Minibinder mutations against glutathione-specific gamma-glutamylcyclotransferase

The target is a glutathione-specific gamma-glutamylcyclotransferase from Eumetazoa, possibly a single domain of it.

Target sequence: MEIEDYNKSAWIFGYGSIIWKTSFPFSEKCYGYIKGYSRRFWQGSHDHRGTKDNPGRVVTLISSKDEITWGVAYRINERDWDSVINNLNSRENDGYSSILSTFYTNQHSDDFSFNVWIYVAHPENQSFLGYAPLDLIAQQIVESKGPSGSNVEYLLKLAESLREIGPWALDFHTLQLENTVKDKLKDLIK

Starting binder sequence: MDEKYLKIYERLLERGEEHGLKVDITAEEFEILAKAQDPQEKMTPEQIFEYWARKLSALYGGIDQ

The two are predicted to dock like this:
């Protein structure tokens, strides 16, 4: 498929739970990265991985010059587009909104890129928790549970899913958070 | 293991020892992460070193904004 064909198609970029909980039909997927964003456990989860009084931490993208975030681009068939977009647009009420960005892939000898839609929880949203030291984020993850399961399960599934893509897909922030959470879980057993 | 990344990793270990900072990743993990951050291989060895020195310093108490 030529570069122009990719830009005529609708693509969704998954960087979080979409990777293992793809809730929409797609015709193909492509591994690659976006520039200018960092994956961060800075978004609160009050209704899935935590509660209103004890929110969990899930990922969003933070503007970060010179940073790269690996993930998966999913191609959406034209027949499914309205349904997929309606589903994704409902996320705006949960603090997520769509942006269009350039996706890069290593599948070719030349730089190969095309546009993808990304759903990002912007820092001004009501569920945004923002920065905290890694240890405090890890502690919150160990303690949080919601209707979708524990926040630990979310983190471990994300790390597993990124590793299944390849070792290059697991970013430093997520790797260190996984290590810290695992250490804290060991201490609880002791 | 690519000698370029091994040399950078060794510099990071020396920087950590000099400043009392723990380098809590293996050389193999470092090479994978450094390549993932620079998939088009546009960073010089010095740029890679400075980037990762900053990341490791920030891990223990800093903000990565």
């Amino acid at each position: 498929m030529e570069i122009e064909d990719y830009n005529k198609s609708a693509w969704i970029f998954g960087y979080g739970s979409i990777i293992w909980k793809t809730s929409f039909p797609f015709s193909e997927k492509c591994y690659g990265y976006i520039k200018g964003y960092s994956r961060r456990f800075w978004q609160g989860s009050h209704d899935h991985r935590g509660t209103k009084d004890n929110p969990g931490r899930v990922v969003t993208l933070i503007s970060s010059k010179d940073e790269i975030t690996w993930g998966v681009a999913y191609r959406i068939n034209e027949r499914d587009w309205d349904s997929v977009i309606n589903n994704l647009n409902s996320r705006e009420n949960d603090g997520y909104s769509s942006i269009l960005s350039t996706f890069y892939t290593n599948q070719h000898s030349d730089d190969f890129s095309f546009n993808v839609w990304i759903y990002v929880a912007h820092p001004e949203n009501q569920s945004f928790l923002g920065y905290a030291p890694l240890d405090l984020i890890a502690q919150q993850i160990v303690e949080s549970k919601g209707p979708s399961g524990s926040n630990v399960e979310y983190l471990l599934k994300l790390a597993e899913s990124l590793r299944e893509i390849g070792p290059w897909a697991l970013d430093f922030h997520t790797l260190q958070l996984e290590n810290t959470v695992k250490d804290k879980l060991k201490d609880l057993i002791k | 293991m690519d000698e370029k990344y091994l040399k950078i990793y060794e510099r990071l270990l020396e920087r950590g020892e000099e400043h009392g900072l723990k380098v809590d990743i293996t050389a193999e993990e470092f090479e994978i992460l450094a390549k993932a951050q620079d998939p088009q291989e546009k960073m010089t060895p010095e740029q890679i070193f400075e980037y990762w020195a900053r990341k490791l310093s920030a891990l223990y108490g800093g903000i990565d904004q």

Every structure and outcome here reflects a computed view of the interface, and none is a laboratory measurement.

The first candidate modeled is Q37N/K55Y, and it appears to impair binding relative to the starting binder, which serves as the initial template. It shortens an amide in the binder's helix 2 and replaces a lysine in helix 3 with an aromatic ring. Neither design has a reliable placement on the target, so contacts cannot explain the difference.

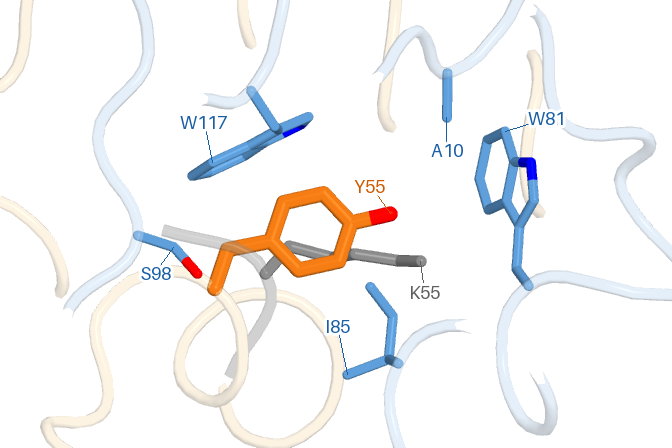
K55Y near target A10, W81, I85, S98 and W117, with the old binder overlaid on the new pose, the old side chain gray, the new one orange and target residues blue. In every panel, a dashed line is a polar contact in that particular model; the text follows the consensus of the predictions, so the two can differ.

L33W/P39Y/L56M probably makes a worse binder, by prediction. It adds aromatic bulk in helix 2 and the following loop, and a more flexible side chain in helix 3. The binder still has no settled position, and the template stays.

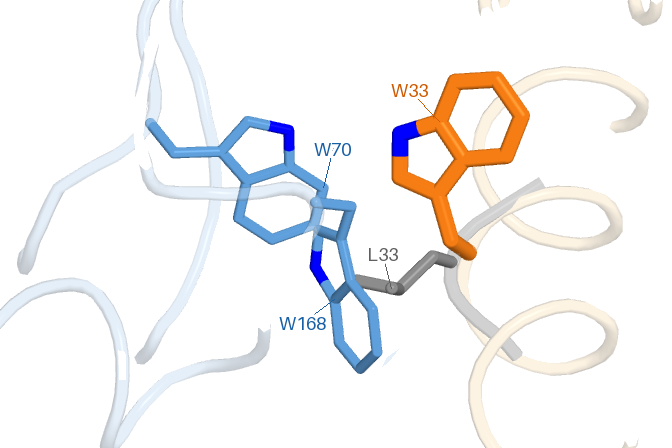
L33W near target W70 and W168, with the old binder overlaid on the new pose.

The Q37H variant is predicted to bind the target worse than the template. An imidazole ring replaces the helix 2 amide, with no dependable interface to interpret before or after.

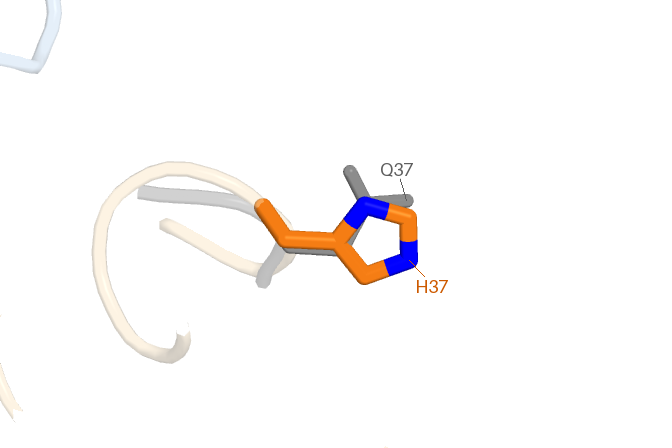
Q37H, with the old binder overlaid on the new pose and no target residue near enough to draw.

Following R54N/K55R, the modeled complex shows impaired binding. Helix 3 loses one positive charge and has its neighbor recast as a guanidinium group, but docking remains uncertain and the cause is unknown.

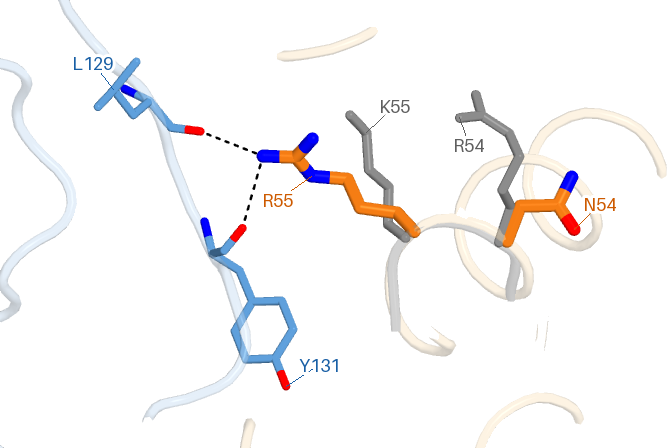
R54N/K55R near target L129 and Y131, with the old binder overlaid on the new pose.

With P39T applied, predicted binding is reduced. Removing proline may loosen the loop after helix 2, though there are no trustworthy contacts to support that explanation. The starting binder remains the template.

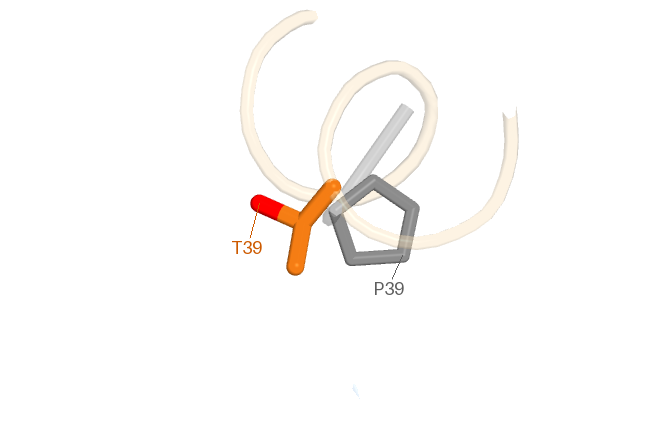
P39T, with the old binder overlaid on the new pose and no target residue within drawing range.

W52F/L59D is likely a large improvement in predicted binding. Both mutations lie in helix 3, and the binder now adopts a well-defined position. Its F52 rests against target F172. Its D59 forms a backbone-to-backbone hydrogen bond with target L134, lies against L134 and H173, and hydrogen bonds to H173 and Q176.

A carboxylate can accept hydrogen bonds that the leucine side chain cannot, and phenylalanine may fit beside target F172 more easily than tryptophan. The mutations arrive together, so neither can take sole credit. This candidate becomes the template.

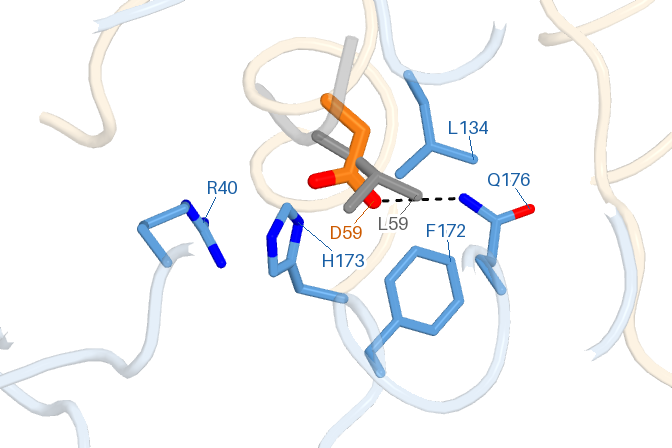
L59D among target R40, L134, F172, H173 and Q176, with the old binder overlaid on the new pose.

The next candidate modeled is D24N/I32H, and it appears to enhance binding. In the template, binder loop residue D24 hydrogen bonds along the target helix bearing Q176, N179 and T180, but sits close to the like charge of target D183. N24 keeps bonds to those residues, although not to the T180 backbone, and adds one to D183.

In helix 2, I32 touches target P167 and W168, whereas H32 touches only P167. Turning a repulsion into a hydrogen bond is the more plausible source of the gain, though D24N is not tested alone. Both mutations pass into the template.

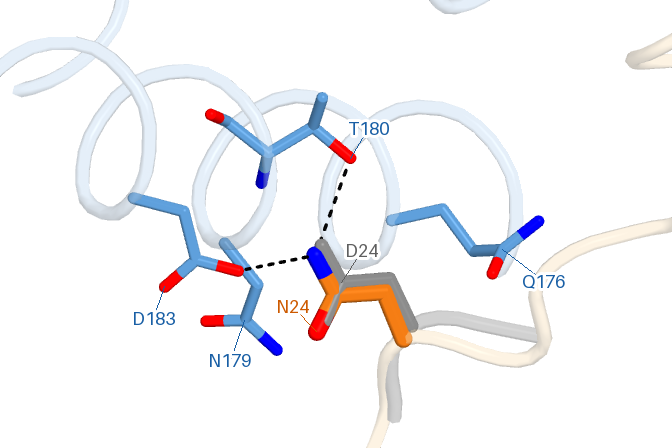
D24N beside target Q176, N179, T180 and D183.

I25R/F52L/K55E probably makes a far worse binder, by prediction. In the template, binder loop residue I25 nestles against target F172, L175 and Q176. F52 and K55 also lean on target F172, and K55 forms a salt bridge with E67 while lying near the like-charged R40.

The candidate loses its defined placement altogether. It puts a charge on a largely hydrophobic patch, removes an aromatic ring and sets a carboxylate near target E67, any of which could be responsible. The template is unchanged.

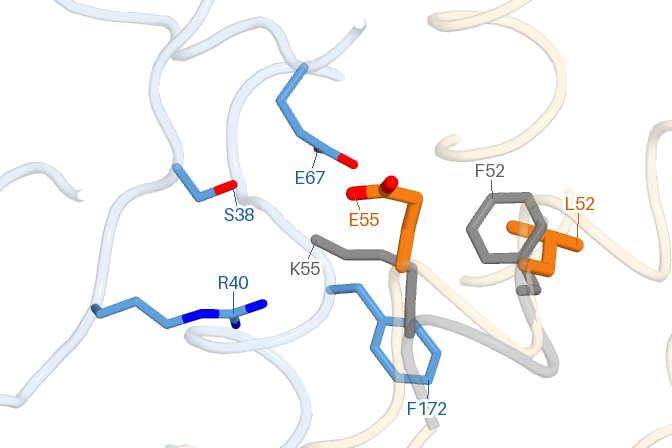
F52L/K55E near target S38, R40, E67 and F172, with the variant overlaid on the earlier design's pose.

The Y51R/R54K/G61K variant is predicted to bind the target better. All three sites are in helix 3. Y51 lies against target E67 and hydrogen bonds to it, while R51 reaches the backbone of target D66. Position 54 makes no lasting contact with either side chain, and K61 only grazes target Y131, to which the G61 backbone is hydrogen bonded in the template.

Elsewhere, binder I63 gains contact with target W42, and binder K55 eases away from target R40 and stops lying against E67, though the salt bridge survives. The gain may come from this small resettling, since the mutated residues' own contacts do not clearly explain it. All three are carried into the template.

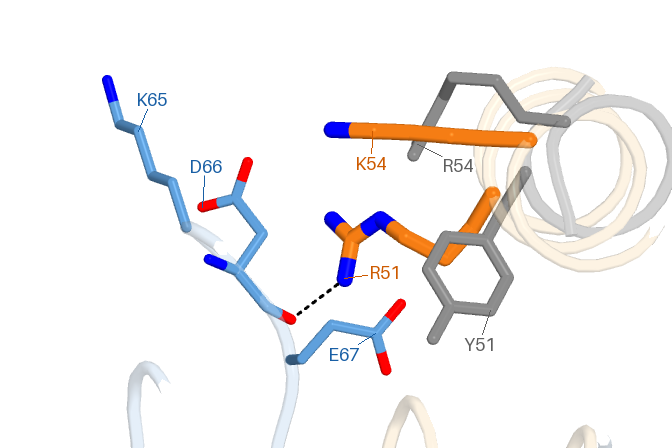
Y51R/R54K near target K65, D66 and E67.

Following R51M/I63L, the modeled complex shows essentially unchanged binding. M51 gives up the hydrogen bond to the target D66 backbone and merely brushes that residue. In the binder's terminal loop, L63 meets target W42 and I62 just as I63 does. This suggests that the arginine's bond is dispensable and that either aliphatic isomer suits position 63. The template is retained.

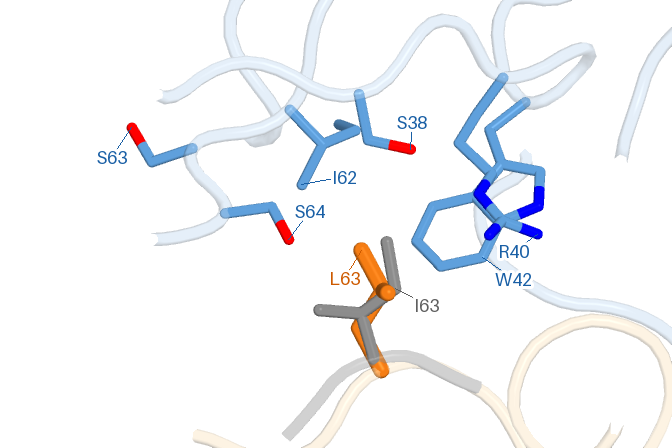
I63L near target S38, R40, W42, I62, S63 and S64.

With V23T/L56W/Y60R applied, predicted binding is greatly reduced. Binder loop residue V23 has only a glancing contact with target Q176, but the two helix 3 residues are more engaged. L56 sits against target F172, and Y60 covers L134 while its backbone hydrogen bonds to Y131.

The candidate no longer docks reliably and is dropped. Tryptophan may crowd target F172, and arginine may be a poor substitute for a ring against L134, but these effects cannot be separated.

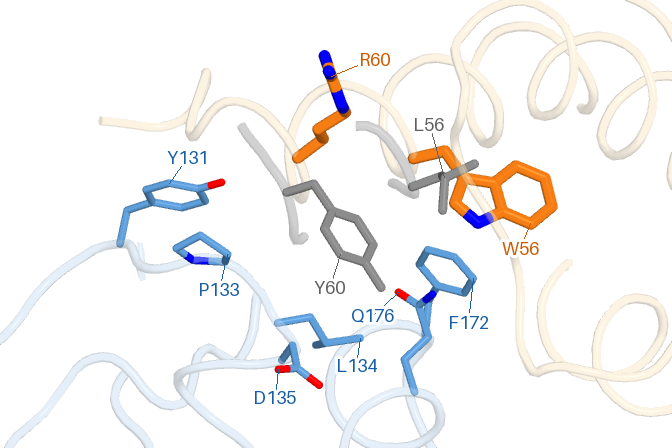
L56W/Y60R near target Y131, P133, L134, D135, F172 and Q176.

A36S/Y60M/I63W is likely a major setback for predicted binding. S36 in helix 2 still touches target W168, and W63 still touches target W42 and I62. M60, however, loses the tyrosine's contact with target L134 and its backbone bond to Y131, which it now only skims. Neighboring binder D59 also loses its close fit against target L134 and F172.

Both candidates that replace Y60 fare badly, which suggests that its ring helps seat this end of helix 3, although each carries other mutations. The template stays.

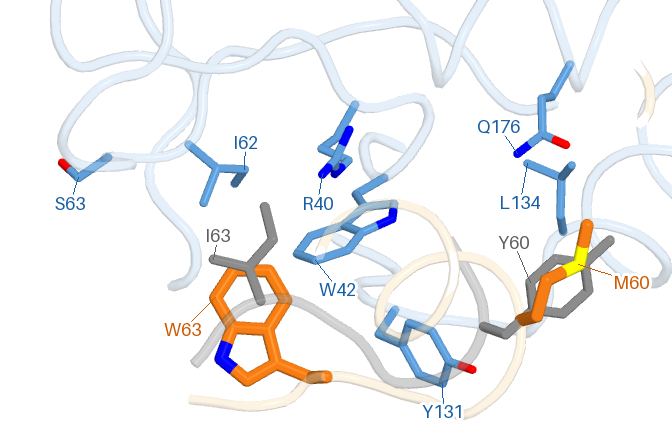
Y60M/I63W near target R40, W42, I62, S63, Y131, L134 and Q176.

The mutation modeled next is K55M, and it appears to enhance binding. Binder K55 forms a salt bridge with target E67 and leans on F172. M55 gives up the bridge and lies against both residues. In helix 2, the A36 backbone gains a hydrogen bond to target W70, and Q37 settles against target I68 and bonds to its backbone. Binder D59 loses its contact with target F172.

Because this mutation stands alone, the gain is its own. A flexible, uncharged chain probably fits beside target F172 without the cost of partly burying a charge. The earlier tyrosine, arginine and glutamate at this position are consistent with that idea, but all came with other mutations and uncertain placements. M55 joins the template.

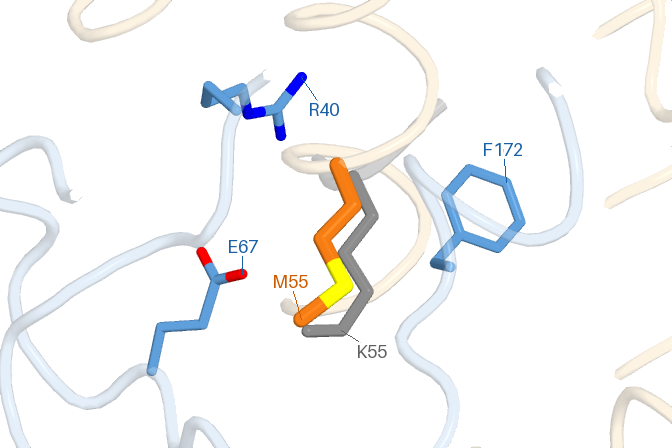
K55M near target R40, E67 and F172.

K22Q/E29Y/R51Y probably makes a far worse binder, by prediction. Binder loop residue Q22 keeps the backbone bond to target Q176 but loses the lysine's salt bridge with D183. In helix 2, E29 touches target L175 and hydrogen bonds to N179. Y29 trades that bond for one to the target P167 backbone and spreads across P167, L170 and L175. Y51 loses the arginine's bond to target D66 and only grazes D66 and E67.

Binder Q37 and P39 also lose their fit against target I68. The new aromatic contacts evidently fail to compensate, perhaps because they shift helix 2. The template is kept.

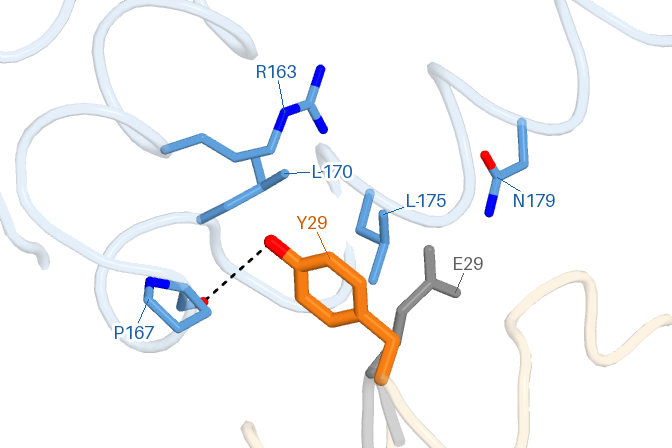
E29Y near target R163, P167, L170, L175 and N179.

The Q37I/D59E variant is predicted to bind the target much worse. I37 cannot make the glutamine's side-chain hydrogen bond to the target I68 backbone and has no persistent contact. In the template, binder D59 forms a salt bridge with target R40 alongside its bonds to L134, H173 and Q176. Of those partners E59 keeps only H173, adding a backbone bond to target Y131.

Binder K22, A36 and P39 also lose contacts, with target Q176, W70 and Y33 respectively. One extra methylene may misplace the carboxylate, though Q37I could share the blame. Neither mutation is kept.

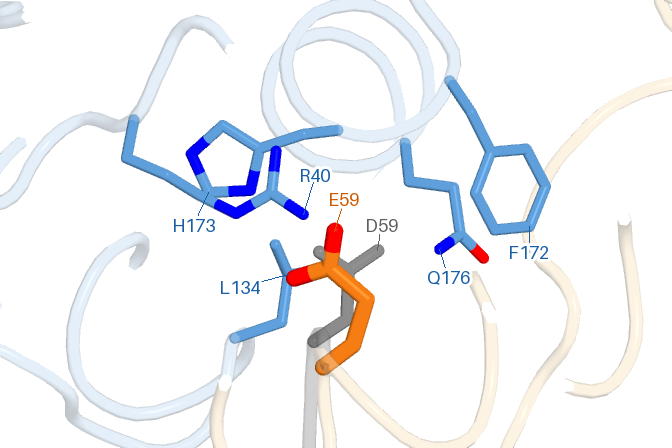
D59E among target R40, L134, F172, H173 and Q176.

Following K22Y/A36W, the modeled complex shows impaired binding. Binder Y22 loses both the salt bridge to target D183 and the backbone bond to Q176. W36 lies against target W70 and W168 but lacks the alanine's backbone bond to W70. Binder L33 gains contact with target W168, while Q37 and P39 come away from target I68. The large ring may wedge helix 2 out of place, and the template stays.

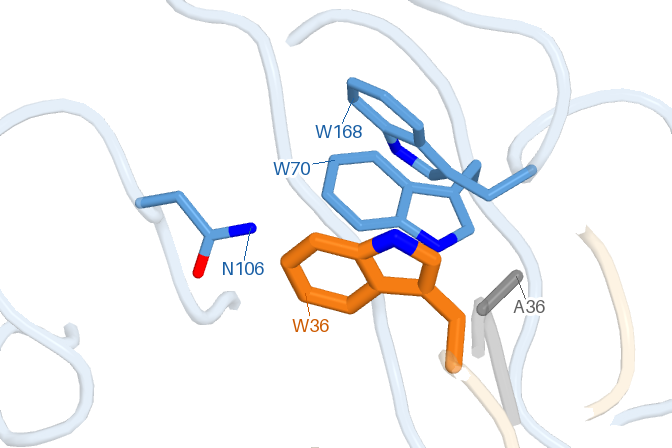
A36W near target W70, N106 and W168.

The best design overall is the template that results from K55M, carrying D24N/I32H/Y51R/W52F/R54K/K55M/L59D/G61K. It has a confidently modeled interface and is predicted to bind far better than the starting binder.

Final binder sequence: MDEKYLKIYERLLERGEEHGLKVNITAEEFEHLAKAQDPQEKMTPEQIFERFAKMLSADYKGIDQ

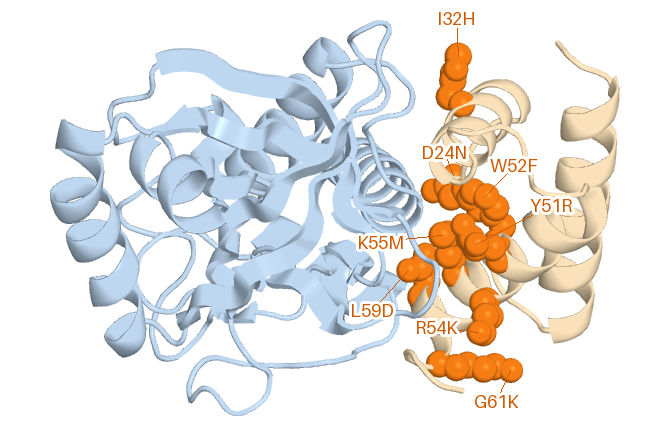
The whole final complex, with the target pale blue, the binder pale orange and side chains that differ from the start as orange spheres.

The predictions favor a hydrophobic cluster around target F172, supplied by binder I25, L33, F52, M55 and L56. They favor a short carboxylate at binder position 59, facing target R40, H173 and Q176, with tyrosine at 60 against L134. Near target D183, they favor a positive charge at binder position 22 and a neutral amide at 24, with E29 bonding to target N179. A small residue at binder position 36 and glutamine at 37 preserve the bonds to target W70 and I68, while positions 51 and 63 tolerate some variation.

The changes to avoid, inferred mostly from combined mutations, are added charge or excess bulk around target F172, a longer acid at binder position 59, loss of the ring at 60, and large aromatics at 29 or 36 that accompany the loss of contact with target I68.